Interviewer: The target is a bacterial DUF488 family protein: MSVKTKCVYDEAEPDDGFRLLVMRFWPRGVRKDRVDGWEKELGAPKDLIKDWKSGAITWAEFSKRYRTAMREQQGKIAELAERANKETITLLCSCREGNRCHRFLLKKLIAKSG

The starting antibody Fv, with heavy (HC) and light (LC) chains each numbered sequentially, is: VH: QVQLQESGPGLVKPSETLSLTCTVSGGPISFSFYFWGWIRQPPGKGLEWIGSIRLPESTNYNPSLKSRVTISVDTSKNQFSLKMNSMTAADTAVYYCARGDIFRNRRTGRVIYNAFFYWGQGTLVTVSS VL: QSALTQPPSVSGAPGQRVAISCTGSSAYIGTENNLHWYQQLPRTAPKLLIYGNNKRPSGVPDRFSGSQSGTSASLVITGLQPEDEADYFCQSTDVSTNVIVFGTGTKVTVL

Co-folded model of the target and the binder:
Amino acid sequence: MSVKTKCVYDEAEPDDGFRLLVMRFWPRGVRKDRVDGWEKELGAPKDLIKDWKSGAITWAEFSKRYRTAMREQQGKIAELAERANKETITLLCSCREGNRCHRFLLKKLIAKSG
Amino acid sequence: QVQLQESGPGLVKPSETLSLTCTVSGGPISFSFYFWGWIRQPPGKGLEWIGSIRLPESTNYNPSLKSRVTISVDTSKNQFSLKMNSMTAADTAVYYCARGDIFRNRRTGRVIYNAFFYWGQGTLVTVSS
Amino acid sequence: QSALTQPPSVSGAPGQRVAISCTGSSAYIGTENNLHWYQQLPRTAPKLLIYGNNKRPSGVPDRFSGSQSGTSASLVITGLQPEDEADYFCQSTDVSTNVIVFGTGTKVTVL
């Protein structure tokens, strides 16, 4: 199984495989040819993003709510896990640094499904 | 485990519009590794691709049919549909819906629309007065 | 010009080898195009037999094989069985336009 995580603004590399955008909204300044697919429902929900950015919740609480929301996406996560056994998938979001991004949580969920 | 099922009228009058729906079960329709196609086969003849859709907005049509074909998706019903205007007797055929897979060609960096791995059972549409 | 062209029919005795050609313009048969093959038994939907020139989906016997060379692709059936009597179609996609074309079809008859 091969699942990578990357900021969508970082340089695309040949070993990225299938470049999958996992955001509810299309990020500013990103051309369509920079990604191979877009899964809006695998992005963090709107209200969760608002609560996180306002400082109303901790990262631990964000993580818990994100994993709960992804229970409704178990079918897609299972298909991603199966596909990641055949080719590399790179999960993209606009977060530029740190491990405080849902793409790392999603990577773990895919690994557990596989 | 994914299954596709065509539904719609079996008889259409000349000059009218054909409307077919494909219901997808056993998997989500809004998955960006898939594309969804309509293919037809006149009795005793070969397969003709009508068009395909990849969510959210990418459609491709057979150039010979493009002026009268529209393919659309209803993600809330897990369905995609075909509309074909101005039907004639030459459009009498079995109509299939199908799911294909998409992958990235590592050498060229292009996204490739692969084969149709799953097909519906087909529905006969007859165009007759 | 023309779509993907196949011979209208081929035949063989049980146990023999038959080959089906698929030829077309460089838009559909070339280094960047993948050729796919479908088997269609009477009154059934097509079934994917070979994809990506030479790959077999799970459940397809290894007596079916595909290849591509130059402007031609080939499906080979070895150890021909009575149940292989069917229509066979090749399929390709123009990578620049994403236009999909099926071949003209070949009926395989088992003698």

Designer: Every structure and binding outcome here is a prediction from a modeled interface, not a measurement.

Interviewer: The first candidate changes HC phenylalanine 33 to serine and phenylalanine 103 to tryptophan. Is binding gained or reduced?

Designer: Greatly reduced, the prediction says. HC Phe33, in CDR-H1, rests against the target's Phe18, Leu20, Leu80, Arg83 and Ile89, while HC Phe103, in CDR-H3, only grazes its Arg83 and Glu87. The edited antibody has no reliable modeled placement. Uncovering that largely hydrophobic patch could be costly, but either edit may be responsible.

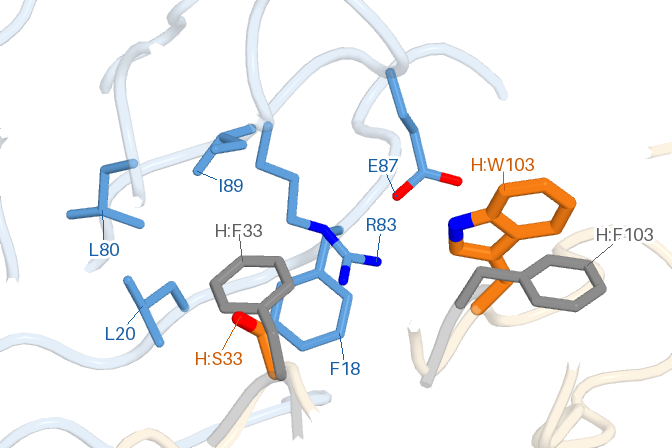
HC phenylalanine 33 to serine and phenylalanine 103 to tryptophan, with old side chains gray, new ones orange, and target residues including Phe18 and Arg83 blue. Dashes in these pictures mark polar contacts in a single prediction; the text counts only contacts that most of the models share.

Interviewer: Do HC serine 30 to glutamate and arginine 54 to glutamine make a weaker or stronger partner?

Designer: Weaker, as modeled. HC Glu30 keeps serine's backbone hydrogen bond to the target's Lys76. In CDR-H2, HC Arg54 bonds to the backbone of target Asp36, whereas the shorter glutamine finds no lasting contact. That loss is a plausible cause, though untested alone.

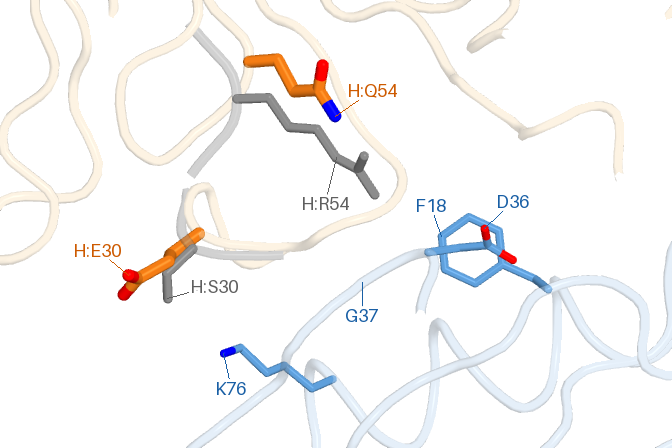
HC serine 30 to glutamate and arginine 54 to glutamine, with target Asp36 and Lys76.

Interviewer: Is HC tyrosine 34 to phenylalanine harmful or helpful?

Designer: Roughly neutral in the prediction, so the starting design remains the reference. The hydrogen bond to the target's Glu79 goes, but the ring still leans on that residue, suggesting the hydroxyl is dispensable.

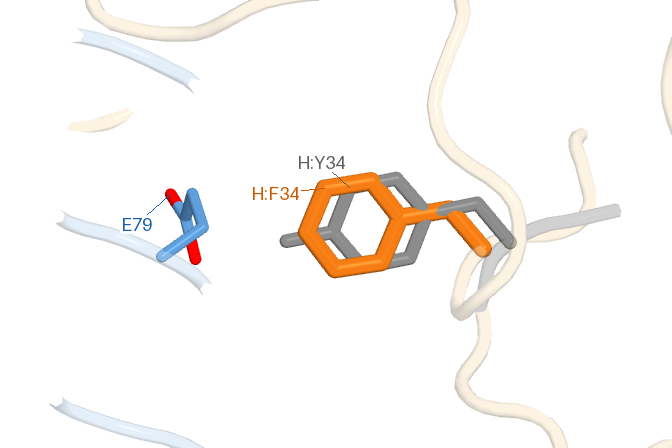
HC tyrosine 34 to phenylalanine, with target Glu79.

Interviewer: Does pairing HC proline 28 to tyrosine with tyrosine 34 to serine sacrifice binding strength?

Designer: Yes, predicted strength falls. HC Pro28 only brushes the target, whereas Tyr28 lies against its Gly75 and Lys76 and makes a backbone hydrogen bond with Glu79. But HC Ser34 lets go of Glu79, HC Ser30 loses its bond, and HC Phe31 slips off target Glu39 and Lys76. Losing either the rigid proline or the ring at 34 might unsettle CDR-H1.

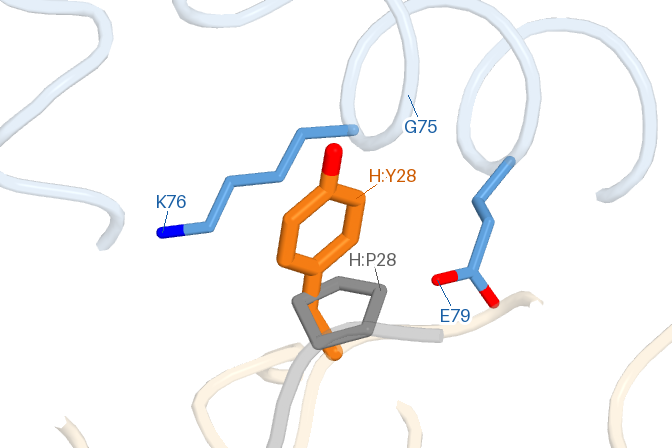
HC proline 28 to tyrosine, with target Gly75, Lys76 and Glu79.

Interviewer: What happens to binding with HC phenylalanine 33 to glycine plus isoleucine 102 to tyrosine?

Designer: Computed binding is about unchanged, and the reference stays. HC Gly33 trades the ring's packing for a backbone hydrogen bond to target Arg83, and HC Tyr102 keeps isoleucine's backbone bond there. Some contacts with target Lys76 and Asp36 disappear, while HC Phe117 reaches its Lys86 and HC Tyr118 its Glu82. Those gains may offset the losses.

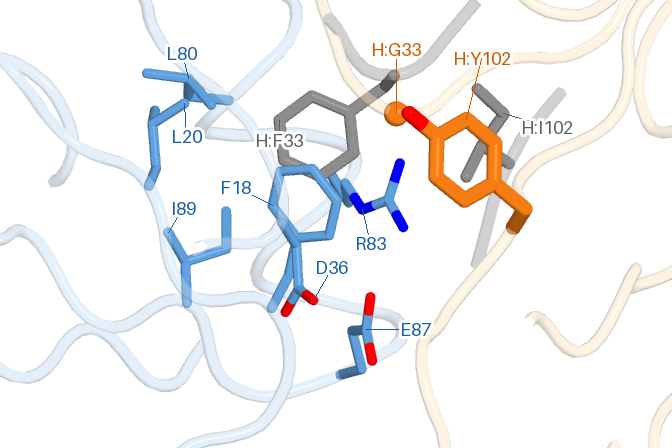
HC phenylalanine 33 to glycine and isoleucine 102 to tyrosine, with target Phe18, Leu80 and Arg83.

Interviewer: Is the HC arginine 104 to lysine candidate a weaker or stronger partner?

Designer: Stronger, it appears from the model, and it becomes the reference. This CDR-H3 lysine retains arginine's salt bridge and packing with target Asp36, adding contact with Phe18 and a hydrogen bond to the Gly17 backbone. Its compact charged tip may fit between those loops better. HC Pro56 also meets target Trp38 and HC Ile102 meets Phe18, though HC Phe33 leaves Leu20.

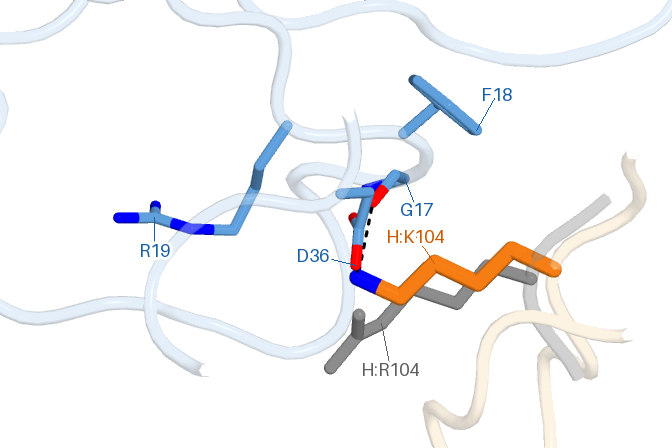
HC arginine 104 to lysine, with target Gly17, Phe18 and Asp36.

Interviewer: Does HC phenylalanine 33 to aspartate help or harm the complex?

Designer: The predicted harm is severe. The ring covers the target's Phe18, Leu80, Arg83 and Ile89; with aspartate, no dependable arrangement emerges. Burying a charge among hydrophobic groups probably costs more than nearby Arg83 could repay.

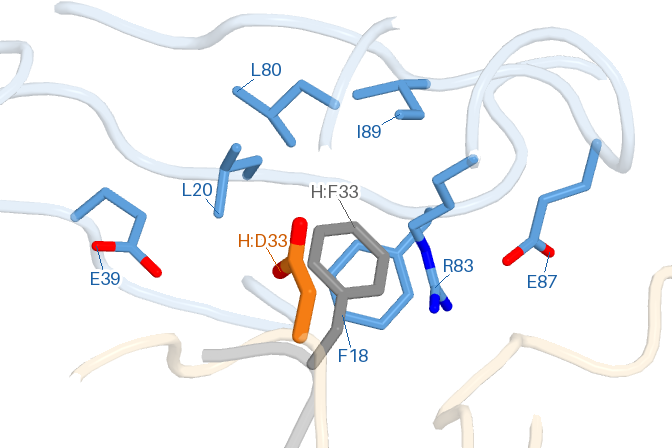
HC phenylalanine 33 to aspartate, with target Phe18, Leu80, Arg83 and Ile89.

Interviewer: Does HC phenylalanine 31 to asparagine give up any strength?

Designer: Yes, a great deal, by prediction. HC Phe31 lies along Lys76, Glu79 and Leu80 on the target's helix. Asparagine offers only a hydrogen bond to Glu79, apparently a poor exchange for broad nonpolar contact.

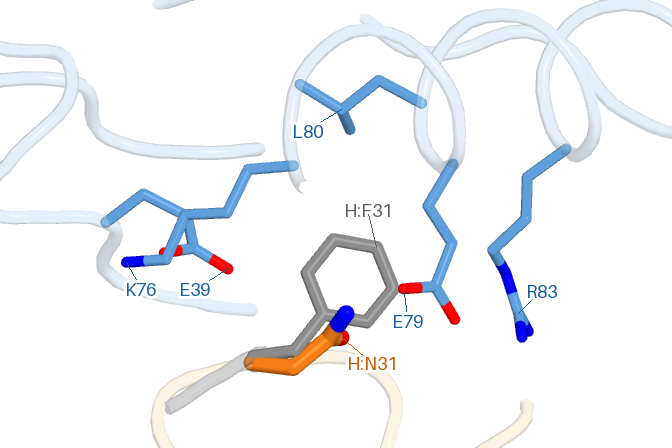
HC phenylalanine 31 to asparagine, with target Lys76, Glu79 and Leu80.

Interviewer: Is binding gained or reduced with HC phenylalanine 33 to leucine and tyrosine 34 to phenylalanine?

Designer: Gained, in the model, and both edits enter the reference. HC Leu33 gives up target Ile89 but holds Phe18, Leu80 and Arg83, adding a backbone bond to Arg83. HC Phe34 touches target Glu79 without hydrogen bonding, and HC Arg99 now forms a salt bridge with that glutamate. HC Pro28 gains packing, while Pro56 and Ile102 lose theirs. The edit at 34 was neutral earlier, which points toward leucine, but the background has since changed.

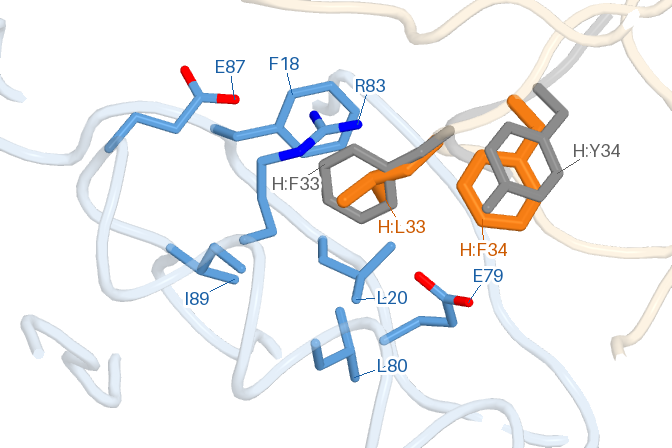
HC phenylalanine 33 to leucine and tyrosine 34 to phenylalanine, with target Phe18, Glu79, Leu80 and Arg83.

Interviewer: And HC leucine 33 to isoleucine: weaker or stronger?

Designer: It is predicted to be stronger, so isoleucine is carried forward. Its own contacts match leucine's. The gains lie at target Lys86, which forms a salt bridge with HC Asp101 and meets HC Phe117. Branching nearer the backbone may subtly reseat the loops.

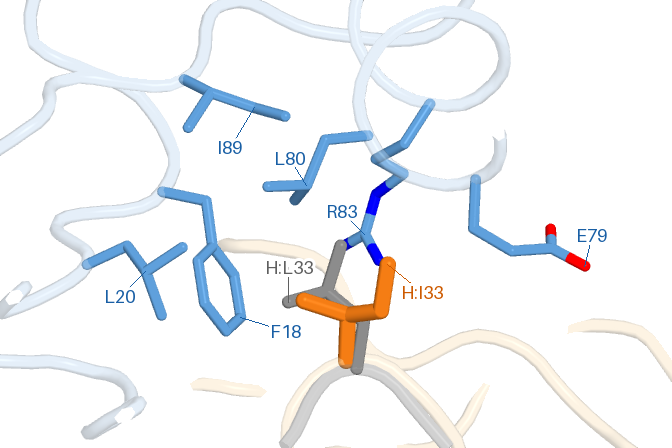
HC leucine 33 to isoleucine, with target Phe18, Leu80 and Arg83.

Interviewer: Are HC phenylalanine 31 to tyrosine and phenylalanine 34 to methionine harmful or helpful together?

Designer: Very harmful, as computed. Yet HC Tyr31 keeps the ring's contacts with target Glu39, Lys76, Glu79 and Leu80 and adds a hydrogen bond to the Lys76 backbone, while HC Met34 still touches Glu79. The contacts don't explain the drop, and neither edit can be singled out.

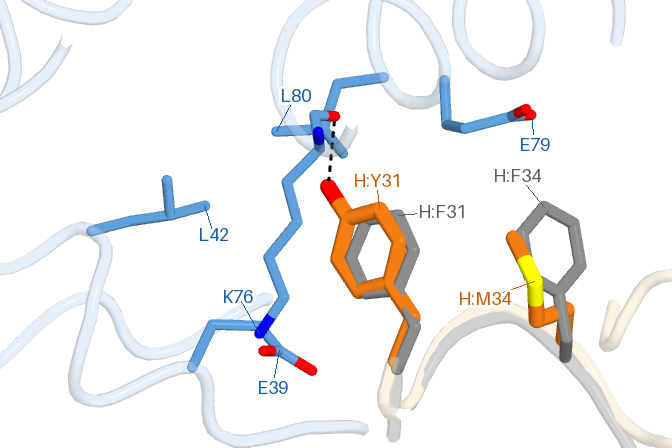
HC phenylalanine 31 to tyrosine and phenylalanine 34 to methionine, with target Glu39, Lys76, Glu79 and Leu80.

Interviewer: Does HC phenylalanine 103 to tyrosine sacrifice strength?

Designer: Yes, modeled binding weakens. In the reference, HC Phe103 sits against target Arg83 and Glu87; tyrosine hardly reaches them. HC Ser32 picks up target Gly37, but HC Lys104 loses Gly17 and a backbone bond with Glu87, and HC Phe117 loses Lys86. The hydroxyl may nudge CDR-H3 out of place.

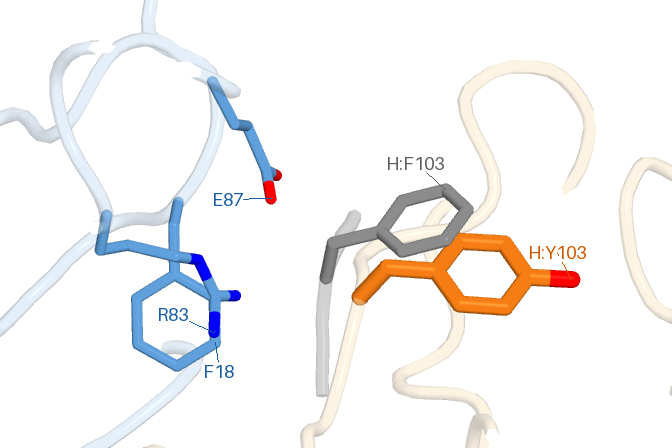
HC phenylalanine 103 to tyrosine, with target Arg83 and Glu87.

Interviewer: Is binding gained or reduced with HC serine 30 to alanine?

Designer: Neither; the prediction is about level, so the reference keeps serine. The bond to target Lys76 uses the binder's backbone, which alanine supplies too, and HC Ser32 adds a contact with target Gly37.

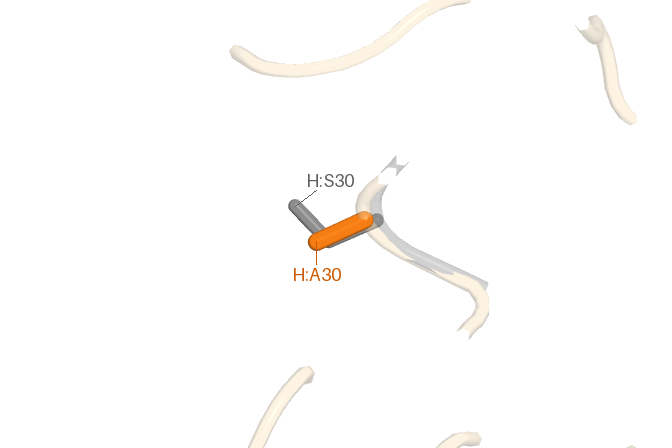
HC serine 30 to alanine, with no target residue near enough to draw.

Interviewer: Does HC isoleucine 102 to tryptophan make a weaker or stronger partner?

Designer: Weaker, by the model. Tryptophan keeps the backbone bond to target Arg83 and adds packing against Phe18 and Asp36. HC Arg99 and Arg106 gain salt bridges, but HC Arg54 loses its bond to Asp36, and HC Lys104 its packing against Gly17 and Asp36. The bulky ring seems to displace more useful contacts.

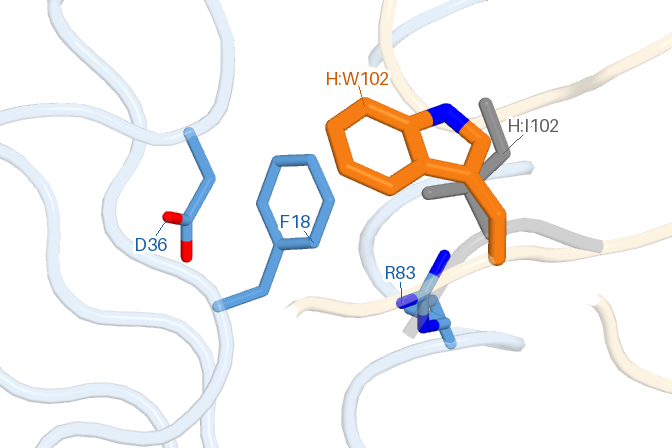
HC isoleucine 102 to tryptophan, with target Phe18, Asp36 and Arg83.

Interviewer: Is HC isoleucine 33 to valine harmful or helpful?

Designer: Sharply harmful, the prediction indicates. One carbon shorter, valine still touches target Phe18 and Arg83 but loses Leu80 and the backbone bond to Arg83. Glycine made that bond in a different background, so the trouble may be loop positioning as well as size.

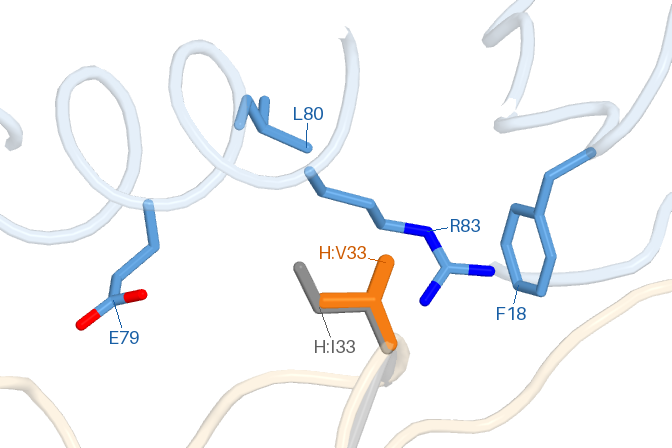
HC isoleucine 33 to valine, with target Phe18, Leu80 and Arg83.

Interviewer: Which design is best overall?

Designer: The reference carrying HC Ile33, Phe34 and Lys104, with LC unchanged. It has a confidently modeled interface and is predicted to bind far better than the start. Its sequence is: VH: QVQLQESGPGLVKPSETLSLTCTVSGGPISFSIFFWGWIRQPPGKGLEWIGSIRLPESTNYNPSLKSRVTISVDTSKNQFSLKMNSMTAADTAVYYCARGDIFKNRRTGRVIYNAFFYWGQGTLVTVSS VL: QSALTQPPSVSGAPGQRVAISCTGSSAYIGTENNLHWYQQLPRTAPKLLIYGNNKRPSGVPDRFSGSQSGTSASLVITGLQPEDEADYFCQSTDVSTNVIVFGTGTKVTVL

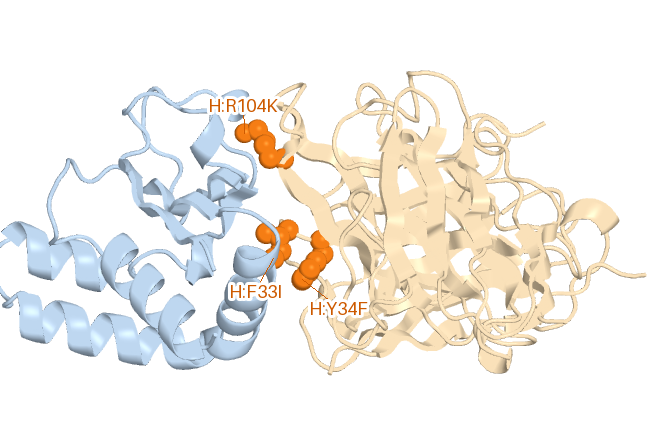
The whole final complex, with the target pale blue, the binder pale orange, and side chains differing from the start as orange spheres.

Interviewer: What does this target want from a binder?

Designer: The predictions favor HC's CDR-H1 and CDR-H3 spanning the target's helix and neighboring strands. They prefer phenylalanine at HC 31 against target Lys76, Glu79 and Leu80, and isoleucine at HC 33 against Phe18, Leu80 and Arg83. HC 34 suits an aromatic ring, with no hydroxyl needed, and HC 30 tolerates alanine.

Around that core, the favored design pairs charges: HC Lys104 with target Asp36, HC Arg99 with Glu79, and HC Asp101 with Lys86. It also keeps HC Ser32 bonded to target Glu39 and HC Arg54 to the Asp36 backbone.

The predictions disfavor asparagine at HC 31, aspartate or valine at 33, tryptophan at 102 and tyrosine at 103. Added contacts are no guarantee of improvement, especially when they displace those of neighboring residues.